Target, a DUF6878 domain-containing protein from Alphaproteobacteria: MNADTLAAASATPDPIDTNLQAARLAVQSVEARCKEAFLPLLNAHGIARVEIHYDGGGDEGTVGEVHAYDKDGDAALPSILCDHHSLEYNGQASTRTIALEDALAAFAENAVCARHAGWEDGEGACGTIAIEVASGAVTLTHNCRFIDYDTTEAEI

Starting binder: NRLKEYKELFKELEKILRELEKEYEELKKKGASKKEISRAKKRVRDLKMVLFNIHYIIKALEAQ

A model of the two together, with the target as the first chain:
């Protein structure tokens, strides 16, 4: 009884998780809207895949260049506008029409920050946001850096 | 009164946010180093994330 009861209780979301779930759903909704904006544009221009790299550490970080690929290899990202959707700090959604490259970079940065707050801190992290245009799949690969010590000891 | 305390905290952090945003814009205008600008941008973004989370705490308390 106690083990089964504890397992059932731990499966129930607590009130703090329920409030954070609402925040996560709002972020996911805006991310979906961003995908609805850029995926058709990428497809119409023959782009099959996009990769956006990021690297952070020492309380600074960059979201790198947006790399695009068609079926044959490296491709140029078209110089066109795209709607970019975001959440303001007061919970309101906003939309701006900006360059496609900037929209993709902002989408990637927001996705990293939402999932890995502090990616620029200390030893930092690096990774890639990869977009498969045909399927609409977006994958974040995140690599946290850490210090390990090779400890030695001697008796004097 | 937790709800009142969170609303007051939100307003205080907004004042700090405006100061951080001003600092960030001034660093960009004077052509400060890439490192200085990146760190200022990070401070603004981190505070916005804190404010965003407080917003949802306030919403939850108001729903009770």
């Amino acid at each position: 009884m106690n083990a089964d009861t504890l397992a059932a209780a731990s499966a129930t979301p607590d009130p703090i998780d329920t409030n954070l779930q609402a925040a996560r759903l709002a972020v996911q909704s805006v991310e979906a809207r961003c995908k609805e904006a850029f995926l058709p544009l990428l497809n119409a221009h023959g782009i099959a895949r996009v990769e956006i790299h990021y690297d952070g550490g020492g309380d600074e970080g960059t979201v790198g260049e947006v790399h695009a690929y068609d079926k044959d290899g490296d491709a140029a990202l078209p110089s066109i506008l795209c709607d970019h959707h975001s959440l303001e700090y007061n919970g309101q959604a906003s939309t701006r029409t900006i360059a496609l490259e900037d929209a993709l970079a902002a989408f990637a940065e927001n996705a990293v920050c939402a999932r890995h707050a502090g990616w620029e801190d200390g030893e930092g992290a690096c990774g890639t946001i990869a977009i498969e245009v045909a399927s609409g799949a977006v994958t974040l690969t995140h690599n946290c850096r850490f210090i390990d010590y090779d400890t030695t000891e001697a008796e004097i | 009164n937790r709800l009142k305390e969170y609303k007051e905290l939100f307003k205080e952090l907004e004042k700090i946010l405006r100061e951080l945003e001003k600092e960030y814009e001034e660093l960009k205008k004077k052509g400060a180093s890439k490192k200085e600008i990146s760190r200022a941008k990070k401070r603004v973004r981190d505070l916005k994330m804190v404010l965003f989370n407080i917003h949802y705490i306030i919403k939850a308390l108001e729903a009770q």

All structures and effects on binding here are computed predictions, not measurements.

## Mutant 1

Q: The template, meaning the best design so far, is the starting binder. On its second helix, Arg45 forms salt bridges with target Glu109 and Glu120, and Tyr56 lies against target Ala22 and Ala23. Are R45Y and Y56F predicted to make it a better binder?

A: No, a worse one. Tyr45 keeps a contact with target Cys113 but loses the salt bridges, while Phe56 keeps both alanines and adds target Asn19. Removing a positive charge beside acidic residues is the likelier cost.

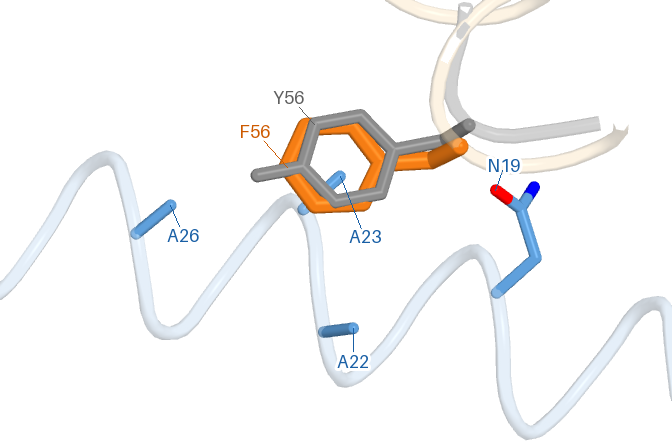
Y56F near target Asn19, Ala22, Ala23 and Ala26, with the old side chain gray, the new one orange and target residues blue. In every panel, a dashed line is a polar contact in that particular model; the discussion ignores those that don't recur across predictions.

## Mutant 2

Q: Binder Glu14, on the first helix, hydrogen-bonds to target Tyr89, and Leu51, on the second, touches the same residue. Do E14D and L51M weaken or strengthen the modelled association?

A: They weaken it. Met51 still meets Tyr89. The shorter Asp14 keeps the hydrogen bond but no longer rests against the tyrosine, which may leave it less well enclosed.

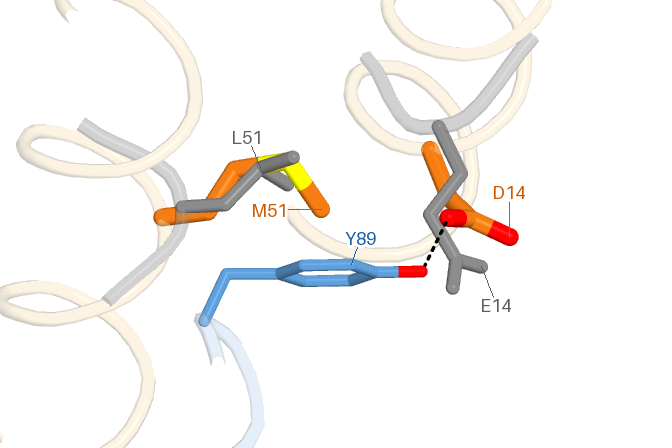
E14D and L51M around target Tyr89.

## Mutant 3

Q: Binder Glu14 holds target Tyr89, while Arg39 hydrogen-bonds to the backbone of target Gly58 and touches Asp59. Might you tell me whether E14R and R39L make a weaker predicted binder?

A: Yes, a weaker one. Both hydrogen bonds disappear, and Leu39 only grazes Asp59. Binder Lys35 gains a salt bridge to target Glu60, apparently too little compensation.

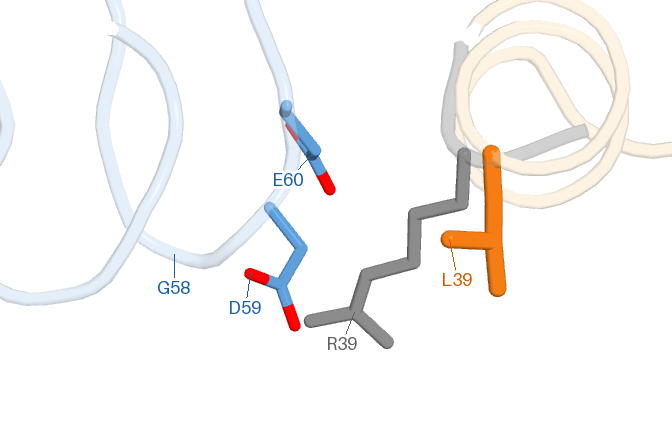
R39L beside target Gly58, Asp59 and Glu60.

## Mutant 4

Q: Binder Leu51 touches target Tyr89. Phe52 contacts target Ala23, Val27 and Leu87 and shares a backbone hydrogen bond with Tyr89. Are L51M and F52L expected to make a better binder?

A: Yes, and this mutant becomes the template. Leu52 keeps Leu87 and the backbone bond, trading Ala23 and Val27 for contact with Tyr89, which Met51 also touches. Binder Tyr56 now reaches target Ala26, and Ile57 reaches Asn19. The smaller leucine may let the helix settle more snugly, though neither substitution is tested alone.

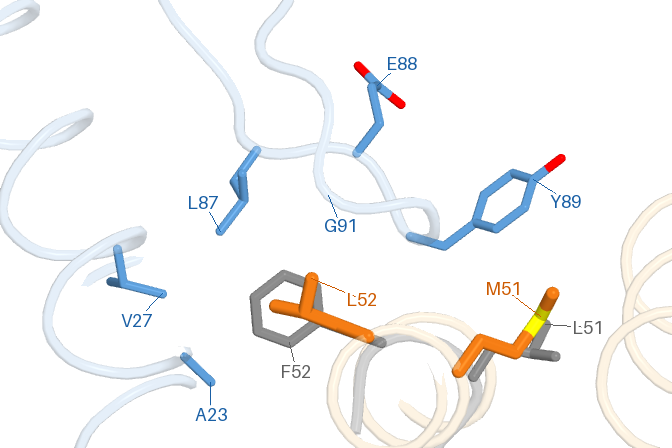
F52L and L51M among target Ala23, Val27, Leu87, Glu88, Tyr89 and Gly91.

## Mutant 5

Q: Binder Lys41 forms a salt bridge with target Glu109, while Ala60, late in the second helix, has no lasting target contact. Do K41Y and A60G weaken or strengthen the predicted association?

A: They strengthen it, and both are carried into the template. Tyr41 hydrogen-bonds to Glu109 and lies against it, perhaps a closer fit than a flexible lysine offers. Gly60 just brushes target Asn19, which binder Tyr56 and Ile57 release. The credit cannot be divided between the substitutions.

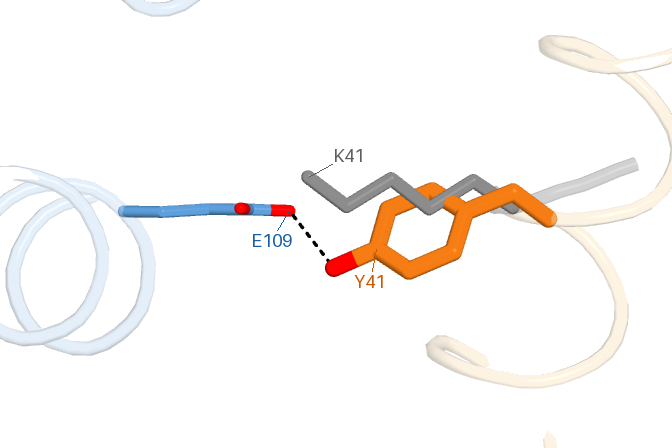
K41Y beside target Glu109.

## Mutant 6

Q: Binder Lys42 touches target Glu120 and pairs with Asp121, while Lys48 lies along target Tyr89. Would K42E and K48M give a weaker predicted binder?

A: Yes, far weaker, with no reliable bound arrangement. Glu42 would bring negative charge to an acidic loop, so repulsion is plausible, although Met48 may contribute.

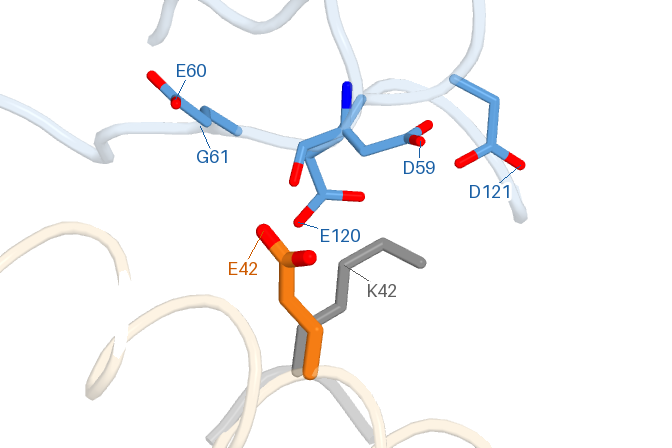
K42E laid onto the template's pose, near target Asp59, Glu60, Gly61, Glu120 and Asp121.

## Mutant 7

Q: Binder Asn53 touches target Leu20, and Tyr56 covers target Ala22, Ala23 and Ala26. Do N53A and Y56F make a better binder in the model?

A: No, it is about the same, and the template stays. Ala53 lets go of Leu20, while Phe56 keeps the alanines. The ring seems to matter more than its hydroxyl, which also points to R45Y as the problem in mutant 1.

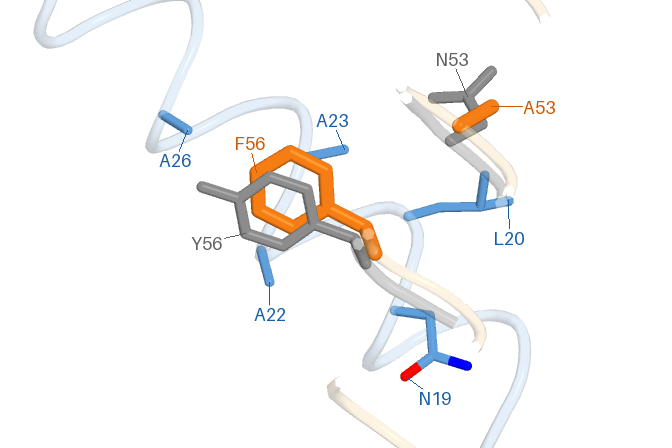
Y56F and N53A near target Asn19, Leu20, Ala22, Ala23 and Ala26.

## Mutant 8

Q: Binder Arg18 hydrogen-bonds to target Tyr89 in the template, and Lys48 flanks that tyrosine. Do R18M and K48L weaken or strengthen the computed association?

A: They weaken it greatly, leaving its geometry uncertain. Methionine cannot replace arginine's hydrogen bond, and both substitutions remove positive charge facing an acidic target. Lys48 is also lost in mutant 6, suggesting that it matters without proving it.

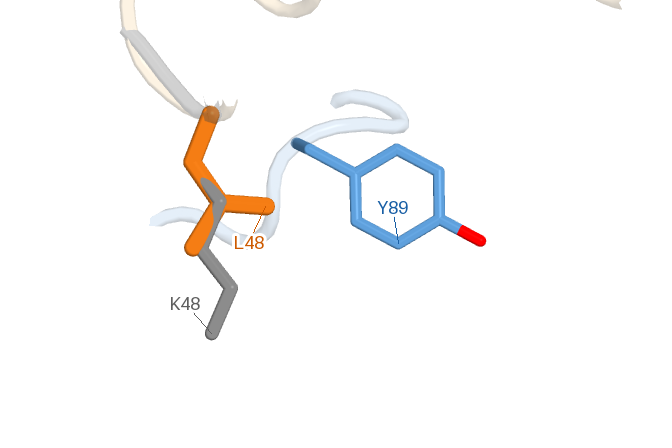
K48L laid onto the template's pose, beside target Tyr89.

## Mutant 9

Q: Binder Tyr56 covers the target's helical alanine patch, and Leu61 only skims target Asn19. Could you tell me whether Y56K and L61R make a weaker predicted binder?

A: Yes, much weaker, and no dependable complex emerges. Alanine side chains offer lysine's charge no partner, so Y56K is the likelier cause.

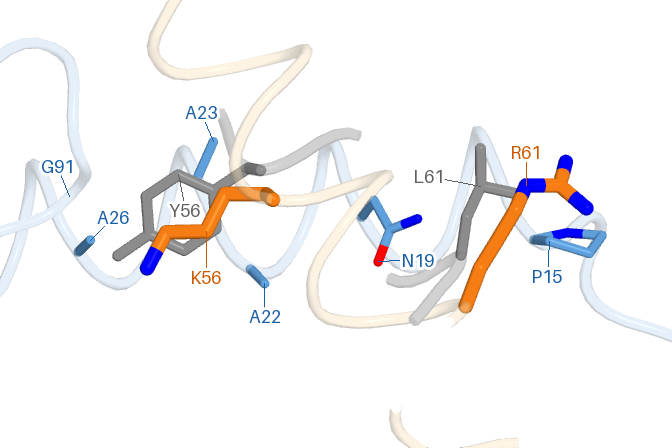
Y56K and L61R near target Pro15, Asn19, Ala22, Ala23, Ala26 and Gly91.

## Mutant 10

Q: Binder Phe10, on the first helix, rests against target Tyr89 and Asn90, while Tyr56 sits on the alanines. Are F10L and Y56K predicted to make a better binder?

A: No, a far worse one that cannot be placed with confidence. A second large drop with Lys56 adds to the case against it, though losing the Phe10 ring may also hurt.

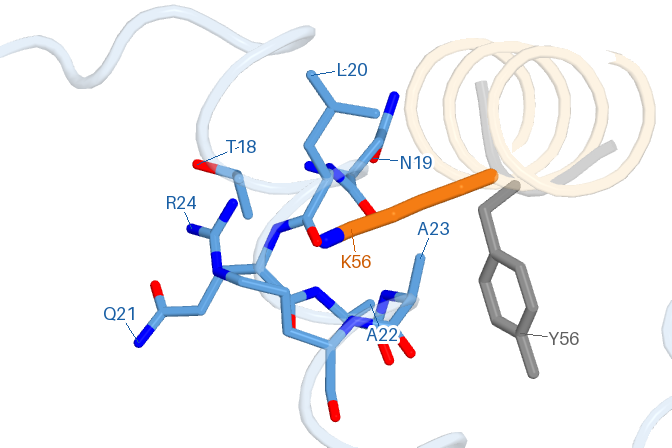
Y56K laid onto the template's pose, beside the target stretch from Thr18 to Arg24.

## Mutant 11

Q: Binder Phe10 contacts target Tyr89 and Asn90, and Lys42 pairs with target Asp121. Do F10Y and K42L weaken or strengthen the modelled association?

A: They weaken it. Leu42 touches target Glu120 but cannot form the salt bridge. Tyr10 gains a hydrogen bond to the Tyr89 backbone, yet binder Glu14 loses Tyr89 and Leu52 loses its backbone bond. The added hydroxyl may disturb the arrangement around this loop.

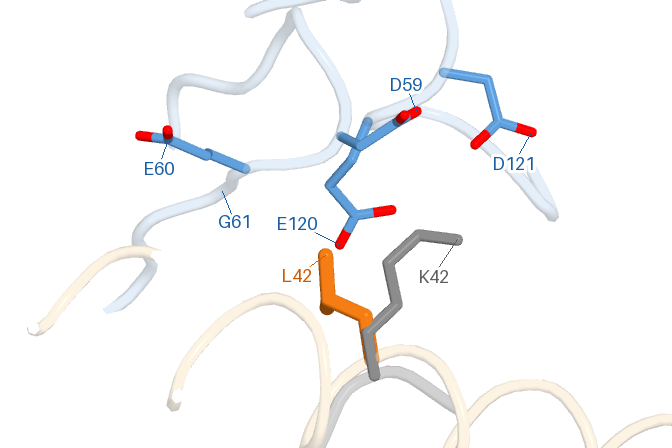
K42L near target Asp59, Glu60, Gly61, Glu120 and Asp121.

## Mutant 12

Q: Binder Glu14 hydrogen-bonds to target Tyr89, and Leu52 nestles against target Leu87 and Tyr89. Would E14W and L52S make a weaker predicted binder?

A: Yes, far weaker, and the binding mode is uncertain. Tryptophan may crowd Tyr89, while serine is probably too small and polar to fill leucine's place.

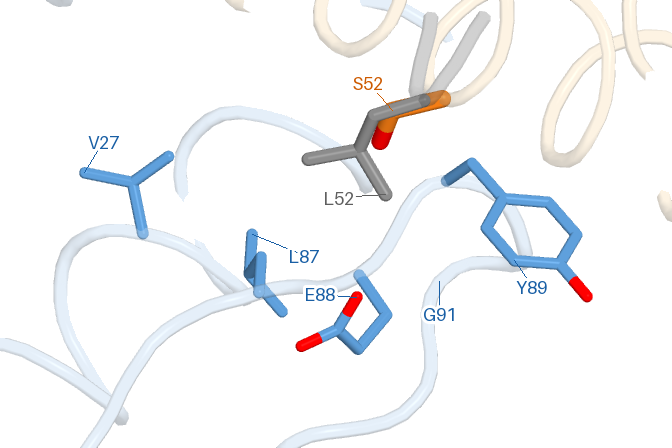
L52S among target Val27, Leu87, Glu88, Tyr89 and Gly91.

## Mutant 13

Q: Binder Lys42 meets target Glu120 and Asp121, and Met51 borders target Tyr89. Are K42R and M51W expected to make a better binder?

A: No, a much worse one, without a trustworthy bound structure. Arginine preserves the charge, so crowding by Trp51 is a reasonable guess, but position 42 may also need lysine's shape.

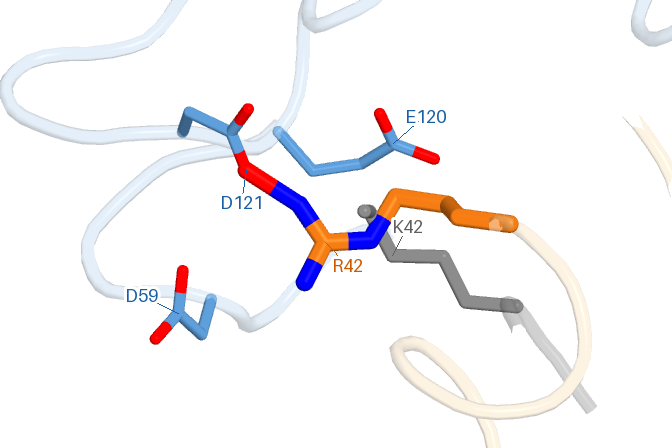
K42R near target Asp59, Glu120 and Asp121.

## Mutant 14

Q: Binder Arg2 lightly brushes target Ile16, and Tyr56 spans target Ala22, Ala23 and Ala26. Do R2K and Y56A weaken or strengthen the predicted association?

A: They weaken it. Lys2 makes no lasting contact, and Ala56 touches target Leu20 instead of the alanines. Uncovering that patch probably outweighs a new contact between binder Gln64 and target Pro15.

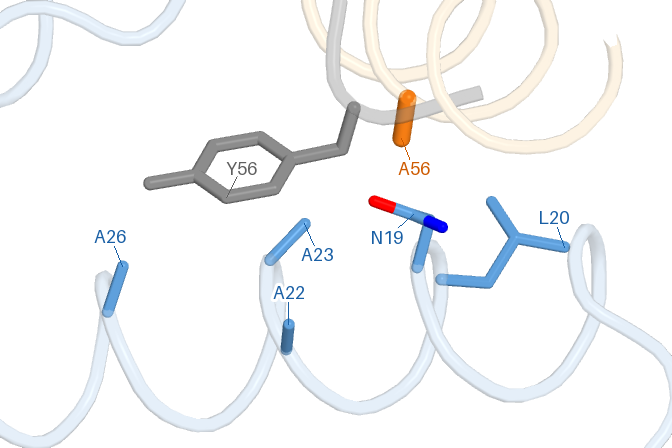
Y56A near target Asn19, Leu20, Ala22, Ala23 and Ala26.

## Mutant 15

Q: Binder Leu52 contacts target Leu87 and Tyr89, and Ile57 contacts target Leu20. I wonder whether L52R and I57F make a weaker predicted binder.

A: Yes, they do. Arg52 keeps leucine's contacts, including the backbone bond, while Phe57 shifts to target Ile16. The contacts alone explain little, but a charge in the largely nonpolar site at position 52 may be costly.

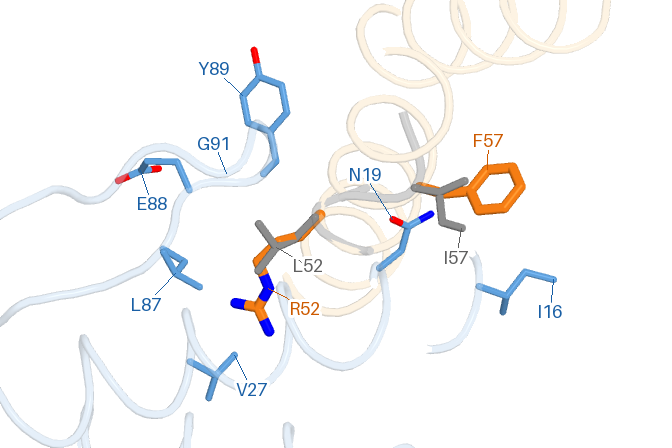
L52R and I57F near target Ile16, Asn19, Val27, Leu87, Glu88, Tyr89 and Gly91.

## Mutant 16

Q: Binder Arg39 forms a salt bridge with target Glu60 in the template, and Leu52 sits by target Leu87 and Tyr89. Do R39M and L52N make a better binder in the model?

A: No, a worse one. Asn52 keeps its neighbors and adds a hydrogen bond to the backbone of target Glu88, but Met39 disengages and binder Arg18 loses Tyr89. The new bond seemingly cannot offset those losses and the reduced hydrophobicity.

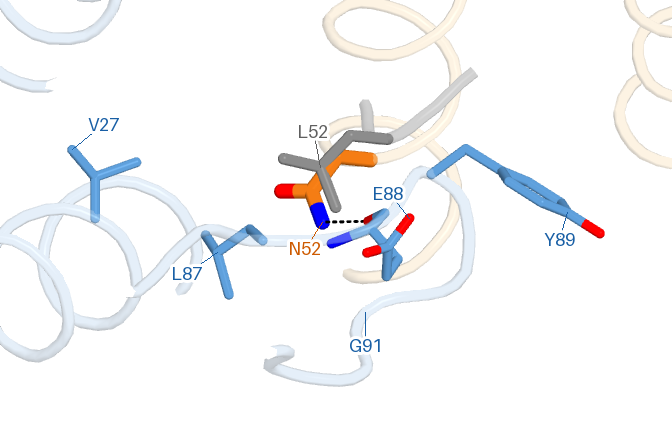
L52N among target Val27, Leu87, Glu88, Tyr89 and Gly91.

## Mutant 17

Q: Binder Phe10 lies against target Tyr89 and Asn90, and Ile57 against target Leu20. Do F10V and I57L weaken or strengthen the computed association?

A: They weaken it. Leu57 moves to target Ile16 and Asn19, and Val10 falls short of the target. Binder Arg18 and Leu52 also lose their hydrogen bonds to Tyr89, suggesting that Phe10 helps position that loop.

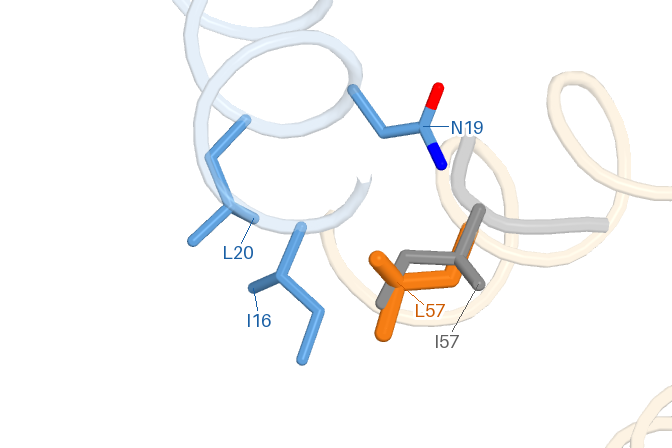
I57L near target Ile16, Asn19 and Leu20.

## Mutant 18

Q: Binder Tyr41 hydrogen-bonds to target Glu109, and Leu52 fills the space beside target Leu87 and Tyr89. Would Y41F and L52E make a weaker predicted binder?

A: Yes, far weaker, with no convincing fit. Phe41 lacks the hydrogen-bonding hydroxyl, and Glu52 would put an acid among nonpolar side chains near target Glu88. Either could be responsible.

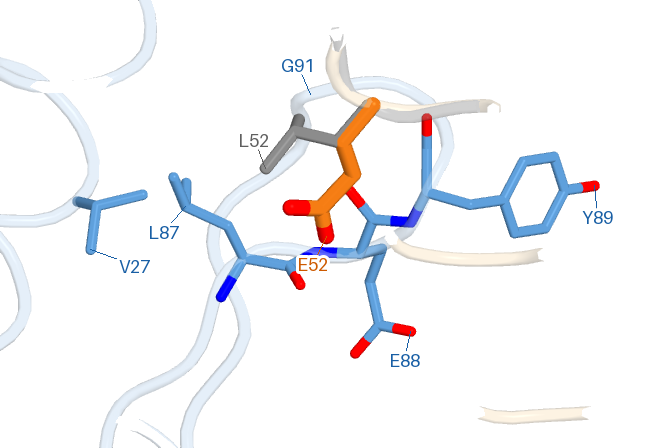
L52E laid onto the template's pose, among target Val27, Leu87, Glu88, Tyr89 and Gly91.

## Mutant 19

Q: Binder Arg39 pairs with target Glu60, and Arg45 with target Glu109 and Glu120. Are R39H and R45K predicted to make a better binder?

A: No, a worse one. Lys45 preserves its salt bridges, but His39 only grazes target Asp59, and binder Lys35 also loses its bridge to Glu60. Binder Asp46 comes close to Glu120, so poorer charge matching is the likely explanation.

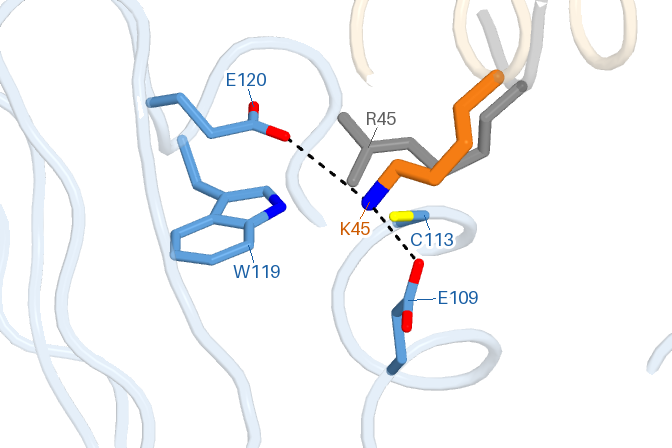
R45K near target Glu109, Cys113, Trp119 and Glu120.

## What the target wants

The best design is mutant 5, which carries K41Y, L51M, F52L and A60G and is predicted to bind far better than the starting binder, with a confidently modelled interface.

Its sequence: NRLKEYKELFKELEKILRELEKEYEELKKKGASKKEISRAYKRVRDLKMVMLNIHYIIKGLEAQ

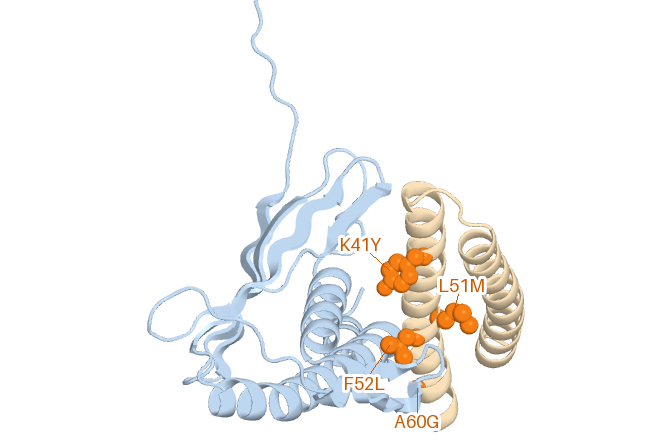
The final complex, with the target pale blue, the binder pale orange and side chains that differ from the start as orange spheres.

Since substitutions come in pairs, each position's preference is an inference. The predictions favor enclosing target Tyr89 with both binder helices: Phe10, hydrogen bonds from Glu14 and Arg18, and Lys48, Met51 and Leu52 alongside, while His55 bonds to the backbone of target Asn90. Position 52 does best with a medium-sized hydrophobic side chain and its backbone bond intact.

Facing the target's acidic Glu60, Glu109, Glu120 and Asp121, the predictions favor positive charges at binder positions 35, 39, 42 and 45, with a hydrogen-bonding tyrosine at 41. Over the alanine patch they favor an aromatic ring at 56, either tyrosine or phenylalanine, with Ile57 against target Leu20.

They disfavor polar or charged residues at binder position 52, lysine or alanine at 56, tryptophan at 14 or 51, and giving up the positive charges that face the target.